# Interface edits in an antibody Fv against a UPF0175 family protein

The binder covers a largely helical surface of a UPF0175 family protein from a Chloroflexota bacterium, where a hydrophobic patch adjoins several glutamates and a terminal arginine. All structures and binding effects described here are computed, not measured.

Target sequence: MTTDEVVLEVRLPRELALAMQTAGLEETALPDEMRKALAISLFRRGLFSIGKAAELAGVPLAEFMELLVENRVPVAEYSPEEVERDAATIERAER

Starting Fv: VH: QVQLQQPGAELVKPGTSMKLSCKASGYNFTNGFMHWVKQRPGQGLEWIGMILIIFDKIKYNENFKSKATLTVDKSSSTAYMQFSSLTSEDSAVYYCVRKVLGDSVDHAGLEYWGQGTTLTVSS VL: DIVLTQSPASLAVSLGQRATISCRASESVYDDGDSYMHWYQQKPGQPPKLLIFRASNLNSGIPVRFSGSGSRTDFTLTINPVEADDVATYYCHQSNESPRTFGSGTKLEIK

Backbone model:
Amino acid sequence: MTTDEVVLEVRLPRELALAMQTAGLEETALPDEMRKALAISLFRRGLFSIGKAAELAGVPLAEFMELLVENRVPVAEYSPEEVERDAATIERAER
Amino acid sequence: QVQLQQPGAELVKPGTSMKLSCKASGYNFTNGFMHWVKQRPGQGLEWIGMILIIFDKIKYNENFKSKATLTVDKSSSTAYMQFSSLTSEDSAVYYCVRKVLGDSVDHAGLEYWGQGTTLTVSS
Amino acid sequence: DIVLTQSPASLAVSLGQRATISCRASESVYDDGDSYMHWYQQKPGQPPKLLIFRASNLNSGIPVRFSGSGSRTDFTLTINPVEADDVATYYCHQSNESPRTFGSGTKLEIK
């Protein structure tokens, strides 16, 4: 057991929580969906590398890459250094 | 099912340019690398290079850097290798190869090979 | 470039016996707990087929009579017992460093 976890409490207005359930997003799935959404956001903003973002999302690297494609995350504005770092991470996973 | 479709044979004249195709199906084309491998009769296998499709990032074997250009067309899920000026030394079978990332829960078929294109450069 | 030296270049083995093929890398292919050496089988007119990945892991669908061993620079593919279907050329391949490279191949025949 590690004590290095942070627990966050998120309060949602009841009206909006009901709207999310009506749209098909069950409350029990919400923590995972929020981690994935945050991971994609931090990656898009250049704050997390692809490996760190996959770890936050709680999914294997291959699955995180699928999430990026599904969410149409643009990579064209990444610096050459960011591309090189993330390409190296993917290359090492592919060996 | 993952498939990489390559033309079976191509016959071309020396000095021309040629683009070999590798049409992918059955998986998310932008996920990972596409590799190219050359095999001449009676000779071993040579790795030409790879392209990381999501970033359009290419790594070449230096021996092929002036001979081959790797590209992709994401809309048709097709990888290409284009030759500059062809010579008889380019006559070979060329394979495209897709490798599955090692951290996936599906470890069956860690990689997939096209059937190869036999390129003959003849005057 | 990491040069892979295979031996022997050809090998004739009786049905039911053991075949041993060796591959030596000019530099270590070990990184972070794994050796990135792989073994392929190729029959005429076919692409190579992956038998063993990362030195000793049997690929799905490959008979257990194929096994791999070794670490860092010295690797062995063992076929025991050899069957008629095993007539082919065998290649080692390293993916630890670019350019990725292949051994020169070992042709297996039945006596």

Numbering is sequential along each chain. Initially, CDR-H2 lies against target Val75, Val83, Ala87 and Ile90, and CDR-H1 reaches target Met65, Glu66 and Val69. Both binder chains converge on target Glu94 and Arg95. Each variant is made from the best design so far, called the incumbent, and compared with it.

## Heavy-chain Asn28 to Thr and Lys99 to Ser

The Thr28/Ser99 variant is set against the incumbent, and its predicted binding is far inferior. Heavy-chain Asn28 in CDR-H1 hydrogen-bonds to target Glu66, and heavy-chain Lys99 in CDR-H3 to the backbone of target Glu94 and Arg95. Serine lacks lysine's reach and charge, which may matter, but the variant has no reliable placement to inspect.

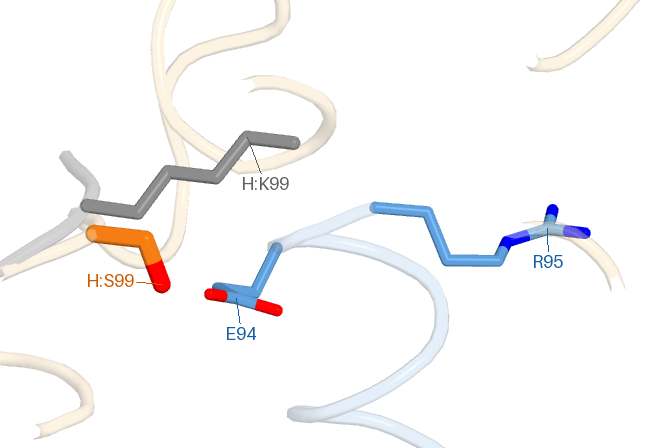
Heavy-chain Lys99 to Ser, overlaid on the incumbent's pose near target Glu94 and Arg95, with the old side chain gray, the new one orange and target residues blue. Here and below, any dashes link polar atoms that lie close in one sampled model; the text counts only contacts that most of the models share.

## Heavy-chain His35 to Asn and light-chain Asp32 to Tyr

Following these edits, the complex shows severely impaired predicted binding, and its arrangement is uncertain. In the incumbent, heavy-chain His35 hydrogen-bonds to target Glu94, while light-chain Asp32 only grazes target Arg92. The shorter asparagine may miss the glutamate, and the tyrosine removes negative charge near an arginine.

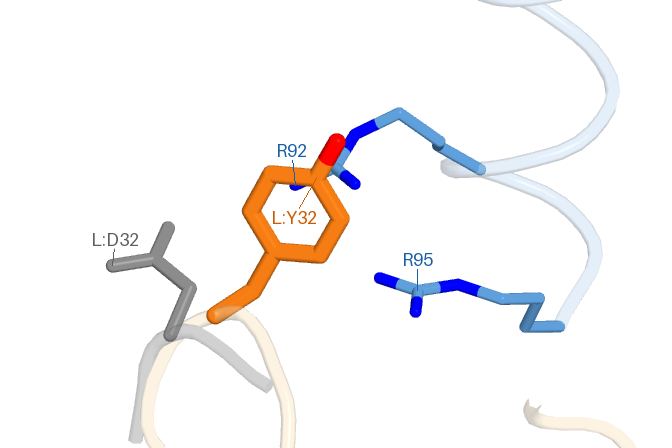
Light-chain Asp32 to Tyr, overlaid on the incumbent's pose near target Arg92 and Arg95.

## Heavy-chain Phe55 to Tyr, light-chain Ser95 to Lys and Asn96 to Ser

These edits, when placed in the incumbent, shift predicted binding unfavorably. Heavy-chain Tyr55 in CDR-H2 gains a hydrogen bond to target Asp86 but loses the phenylalanine's contact with target Ile90. In CDR-L3, both light-chain replacements give up hydrogen bonds to target Arg95, and light-chain Arg100 loses its salt bridge to target Glu94. The new bond apparently does not offset these losses.

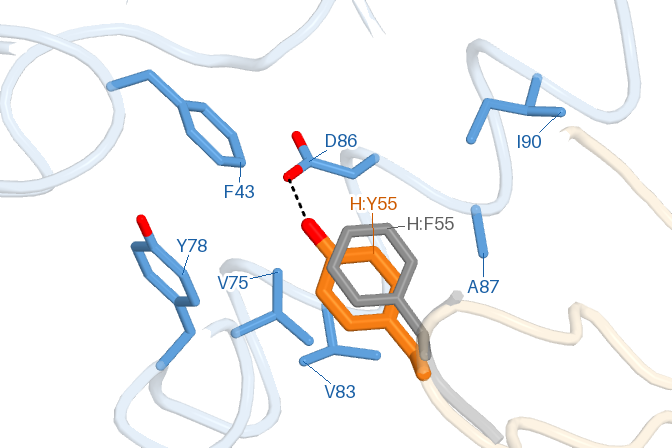
Heavy-chain Phe55 to Tyr among target Val75, Tyr78, Val83, Asp86 and Ile90.

## Heavy-chain His35 to Tyr, light-chain Asp31 to Tyr and Ser95 to Pro

Set against the incumbent, this variant is predicted to bind far less well, and no dependable complex emerges. Each replaced residue makes a polar contact: heavy-chain His35 with target Glu94, light-chain Asp31 with target Arg92 and Arg95, and light-chain Ser95 with the target Arg95 backbone. Tyrosine cannot reproduce the aspartate's salt bridges, and proline may reshape CDR-L3.

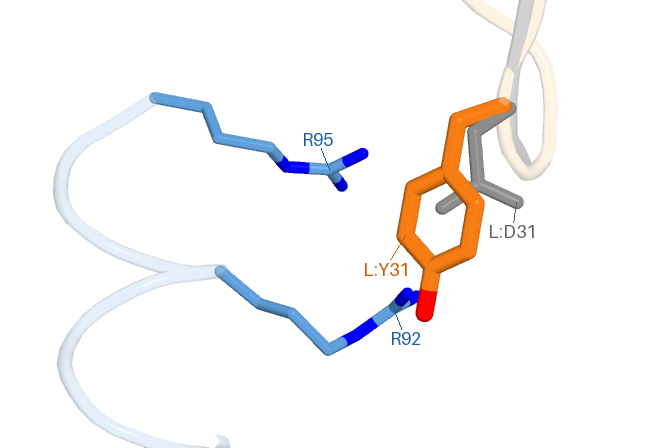
Light-chain Asp31 to Tyr, overlaid on the incumbent's pose near target Arg92 and Arg95.

## Heavy-chain Met50 to Arg and light-chain Tyr36 to Ile

Following the Arg50/Ile36 edits, modelled binding is greatly impaired and the Fv cannot be placed reliably. Heavy-chain Met50 rests against target Glu91, so arginine offers a complementary charge, though it may not fit. Isoleucine removes the ring and hydroxyl with which light-chain Tyr36, in CDR-L1, packs against and hydrogen-bonds to target Arg95.

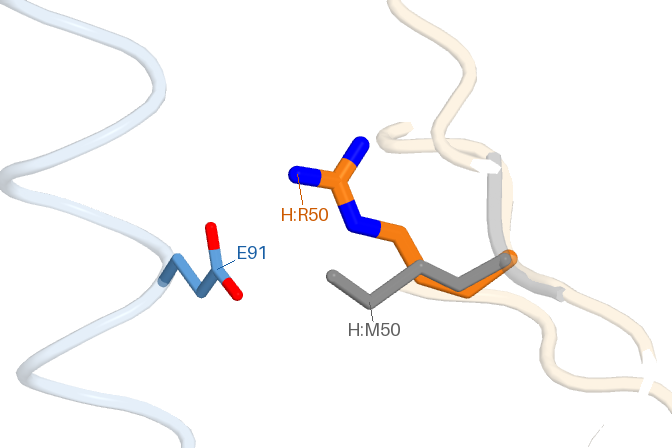
Heavy-chain Met50 to Arg, overlaid on the incumbent's pose near target Glu91.

## Heavy-chain Phe33 to Trp, light-chain Ser98 to Thr and Arg100 to His

Placed in the incumbent, these edits shift predicted binding sharply downward and leave the pose unresolved. Heavy-chain Phe33 lies against target Ile90, Glu91 and Glu94, where tryptophan may be too large. Light-chain Ser98 only brushes target Glu91. Histidine, short and mostly neutral, is unlikely to preserve the salt bridge from light-chain Arg100 to target Glu94.

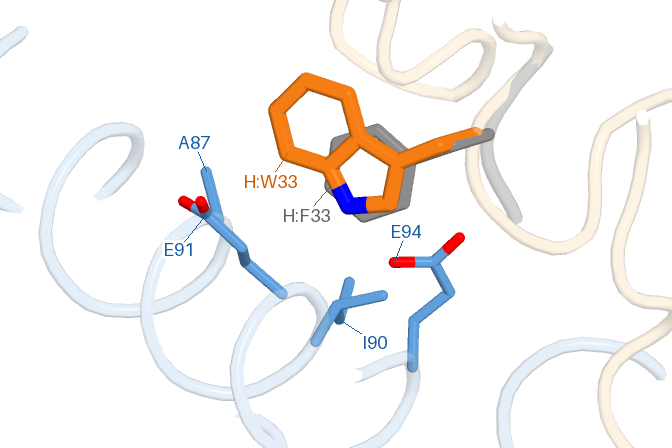
Heavy-chain Phe33 to Trp, overlaid on the incumbent's pose near target Ala87, Ile90, Glu91 and Glu94.

## Heavy-chain Met50 to Tyr and Lys59 to Arg

The Tyr50/Arg59 variant is set against the incumbent, and its predicted binding is superior. Both positions face target Glu91 from CDR-H2. Heavy-chain Tyr50 keeps the methionine's packing and adds a hydrogen bond, while heavy-chain Arg59 preserves the lysine's salt bridge. Fuller engagement of this glutamate plausibly outweighs the loss of the bond from heavy-chain Asn28 to target Glu66. Both edits are carried forward.

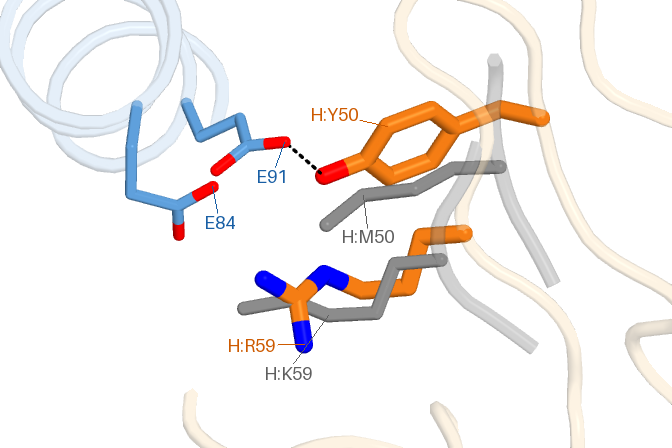
Heavy-chain Lys59 to Arg and Met50 to Tyr near target Glu84 and Glu91.

## Heavy-chain Tyr50 to Phe and Phe55 to Ser

Following these edits, the complex shows much poorer predicted binding and no trustworthy geometry. Phenylalanine at heavy-chain position 50 lacks the hydroxyl that bonds to target Glu91. Serine at heavy-chain position 55 is probably too small and polar for the patch around target Phe43, Val75, Val83 and Ile90.

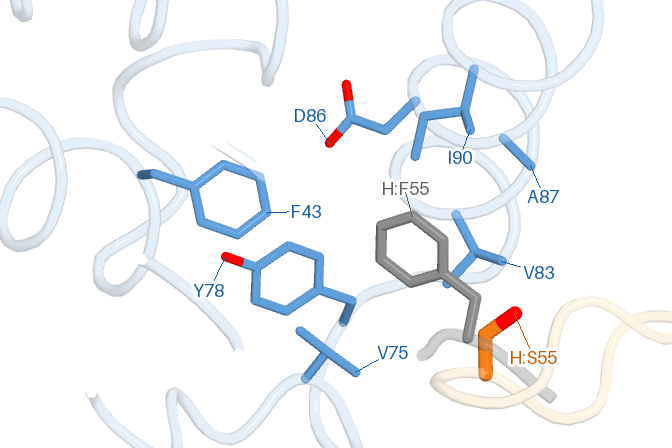
Heavy-chain Phe55 to Ser, overlaid on the incumbent's pose near target Phe43, Val75, Val83 and Ile90.

## Heavy-chain Phe55 to Leu and Lys99 to Tyr, light-chain Tyr36 to Ile

These edits shift expected binding very unfavorably, with no convincing placement. Leucine keeps heavy-chain position 55 hydrophobic but changes its shape. The other edits remove the charge that heavy-chain Lys99 now pairs with target Glu94 and the light-chain tyrosine that holds target Arg95, so the leucine cannot be judged alone.

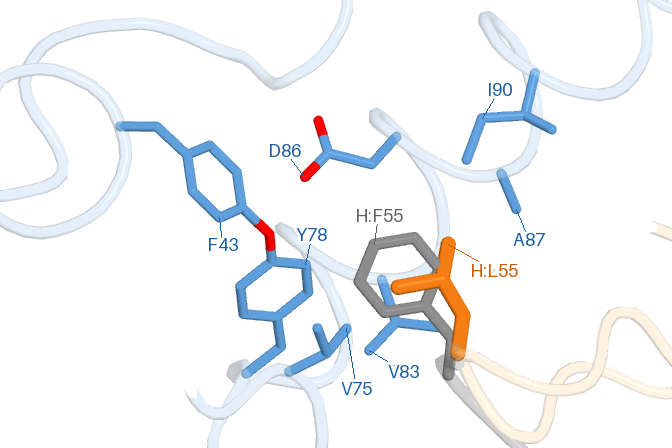
Heavy-chain Phe55 to Leu near target Phe43, Val75, Val83 and Ile90.

## Heavy-chain Lys99 to Gly and light-chain Ser95 to Thr

Compared with the incumbent, the Gly99/Thr95 variant is far inferior in predicted binding, and its orientation is undetermined. Glycine can supply neither the packing nor the salt bridge of heavy-chain Lys99 at target Glu94. The threonine is more conservative, although its methyl group could disturb the bond from light-chain Ser95 to the target Arg95 backbone.

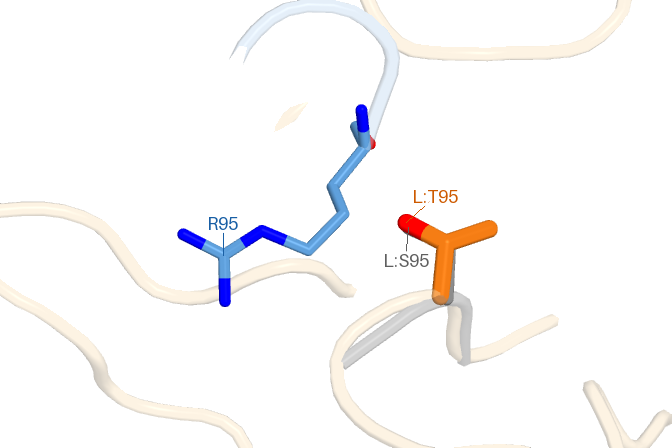
Light-chain Ser95 to Thr, overlaid on the incumbent's pose near target Arg95.

## Heavy-chain Phe55 to Ile and light-chain Arg100 to Val

Following the Ile55/Val100 edits, computed binding is severely impaired and no credible complex forms. Branched isoleucine may fit poorly where heavy-chain Phe55 spans target Val75, Val83 and Ile90. Valine cannot replace the salt bridge from light-chain Arg100 to target Glu94. Either change could account for the result.

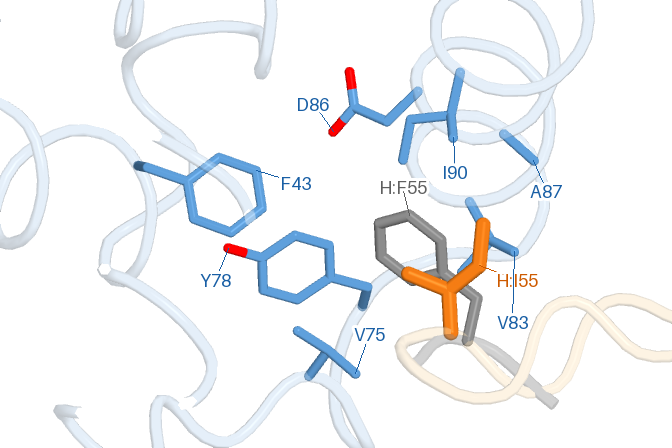
Heavy-chain Phe55 to Ile, overlaid on the incumbent's pose near target Val75, Val83 and Ile90.

## Heavy-chain Asn28 to Ile and Leu52 to Met

Placed in the incumbent, these edits shift predicted binding unfavorably. Heavy-chain Ile28 only skims target Val69, against which the asparagine packs. Heavy-chain Met52 retains the leucine's contacts with target Ala87 and Ile90 and also reaches target Glu91. Packing on target Leu68 and Pro60 is lost elsewhere, suggesting a slightly altered seating.

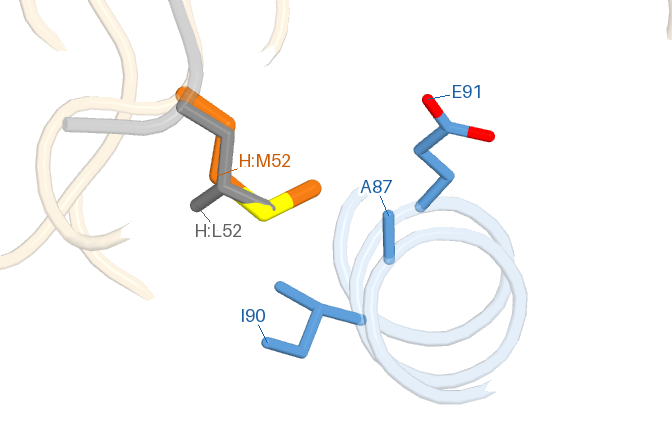
Heavy-chain Leu52 to Met near target Ala87, Ile90 and Glu91.

## Heavy-chain Asn31 to Thr and Phe55 to Met

The Thr31/Met55 variant is set against the incumbent, and its predicted binding is superior. Heavy-chain Thr31 keeps contact with target Met65 and exchanges target Val69 for Glu66. Heavy-chain Met55 retains target Val75, Asp86, Ala87 and Ile90 but covers less of the patch than phenylalanine. A flexible, unbranched side chain may settle more easily here, although the contacts do not clearly explain the gain. Both edits are carried forward.

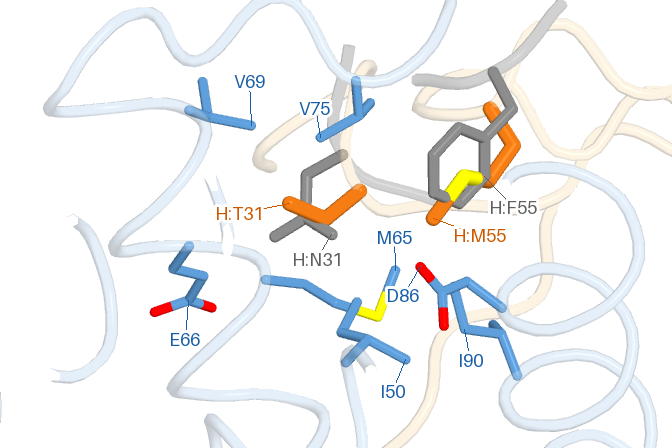
Heavy-chain Phe55 to Met and Asn31 to Thr near target Met65, Glu66, Val69, Val75, Asp86 and Ile90.

## Heavy-chain Phe33 to Trp and Asp56 to Val

Following these edits, the complex shows greatly impaired predicted binding. Heavy-chain Trp33 still meets target Ile90 and Glu94 but loses Glu91, and heavy-chain Val56 gives up the aspartate's glancing contact with target Ala76. These small changes hardly explain so large a drop, though both Trp33 variants are consistent with limited room for the larger ring.

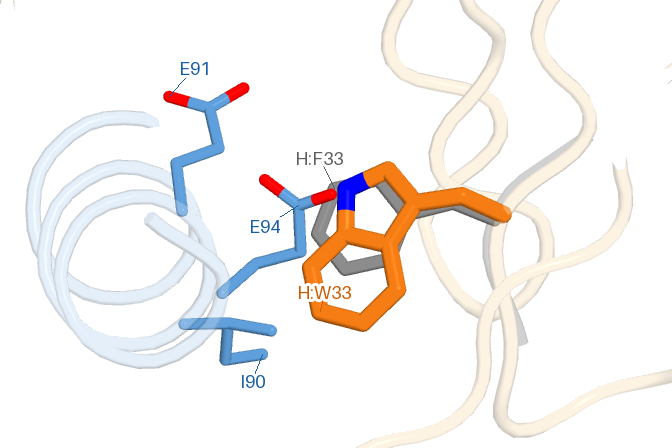
Heavy-chain Phe33 to Trp near target Ile90, Glu91 and Glu94.

## Heavy-chain Leu101 to Gln and light-chain Tyr36 to Gly

These edits shift modelled binding steeply downward and leave the arrangement in doubt. Heavy-chain Leu101 in CDR-H3 bridges target Leu61, Ala62, Ala93 and Glu94, a mostly nonpolar site that probably suits glutamine poorly. Glycine removes the light-chain side chain that supports target Arg95.

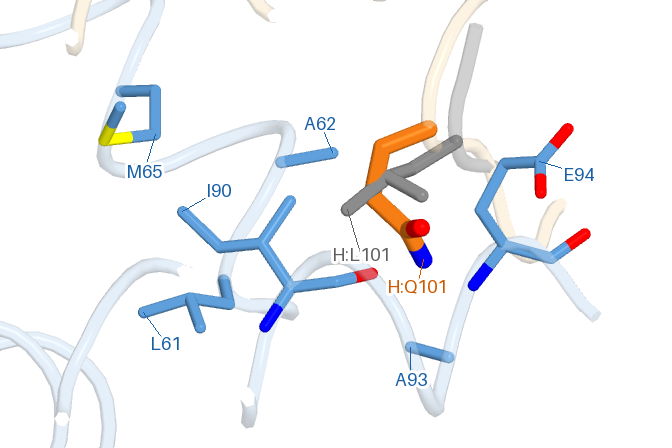
Heavy-chain Leu101 to Gln near target Leu61, Ala62, Ala93 and Glu94.

## Heavy-chain Lys57 to Thr and Val100 to Asp, light-chain His38 to Arg

Set against the incumbent, this variant is superior in predicted binding. Heavy-chain Thr57 keeps contact with target Ala87 but forfeits the lysine's salt bridge to target Glu84. Heavy-chain position 100 makes no persistent target contact before or after, and light-chain Arg38 only approaches target Glu94 and Arg95. The benefit may be indirect, since heavy-chain Ile54 and Asp56 gain packing on target Val75 and Ala76, respectively. All three edits are carried forward.

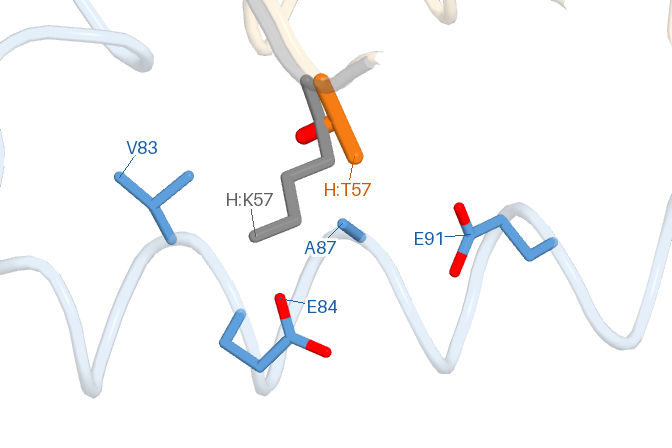
Heavy-chain Lys57 to Thr near target Val83, Glu84, Ala87 and Glu91.

## Heavy-chain Ile54 to Trp and Lys99 to His

Following the Trp54/His99 edits, predicted binding is severely impaired. Heavy-chain Trp54 reaches target Phe43, Ile50, Leu68 and Ile90 but abandons the isoleucine's contacts with target Met65 and Val69. Heavy-chain His99 replaces the salt bridge to target Glu94 with a hydrogen bond. The broader hydrophobic contact apparently fails to compensate, or itself displaces neighboring binder residues.

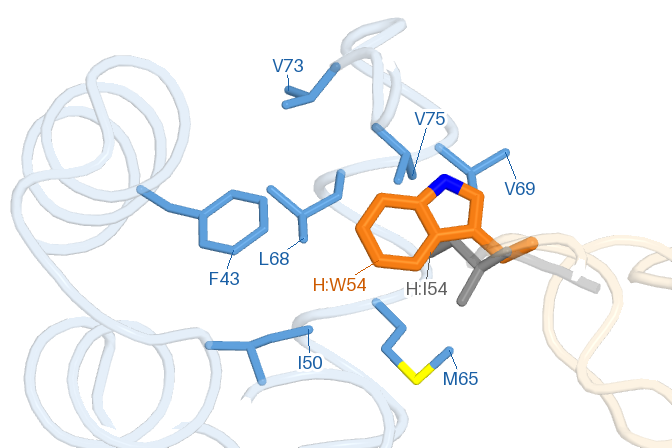
Heavy-chain Ile54 to Trp near target Phe43, Ile50, Met65, Leu68, Val69 and Val75.

## The resulting design and what the target favors

The best design carries heavy-chain Thr31, Tyr50, Met55, Thr57, Arg59 and Asp100 with light-chain Arg38. It is predicted to bind far better than the starting Fv, through a confidently modelled interface.

Final Fv: VH: QVQLQQPGAELVKPGTSMKLSCKASGYNFTTGFMHWVKQRPGQGLEWIGYILIIMDTIRYNENFKSKATLTVDKSSSTAYMQFSSLTSEDSAVYYCVRKDLGDSVDHAGLEYWGQGTTLTVSS VL: DIVLTQSPASLAVSLGQRATISCRASESVYDDGDSYMRWYQQKPGQPPKLLIFRASNLNSGIPVRFSGSGSRTDFTLTINPVEADDVATYYCHQSNESPRTFGSGTKLEIK

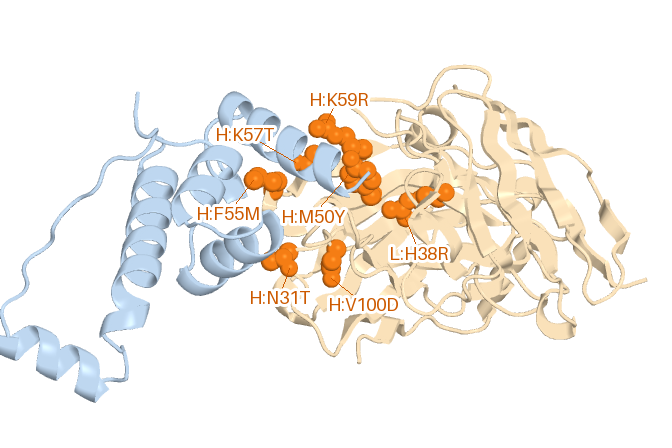
The final complex, with the target pale blue, the binder pale orange and side chains that differ from the start shown as orange spheres.

Because edits always occur in combination, individual preferences remain inferences. The predictions favor surrounding target Glu94 with long cationic side chains, heavy-chain Lys99 and light-chain Arg100, and a hydrogen-bond donor, heavy-chain His35. Target Arg95 is best served by the acid of light-chain Asp31, the ring and hydroxyl of light-chain Tyr36, and the small polar light-chain Ser95 and Asn96. Every variant that replaces any of these is predicted to bind less well.

At target Glu91, the predictions favor a hydroxyl-bearing ring at heavy-chain position 50 together with heavy-chain Arg59, which also pairs with target Glu84 in the final design. The nonpolar surface suits moderately sized hydrophobic side chains: heavy-chain Phe33, Leu52, Ile54 and Met55 across target Met65, Val75, Ala87 and Ile90, and heavy-chain Leu101 against target Leu61 and Ala93. The predictions discourage tryptophan at heavy-chain positions 33 and 54, polar or branched residues at heavy-chain position 55, and above all any loss of the charges and hydrogen bonds around target Glu94 and Arg95.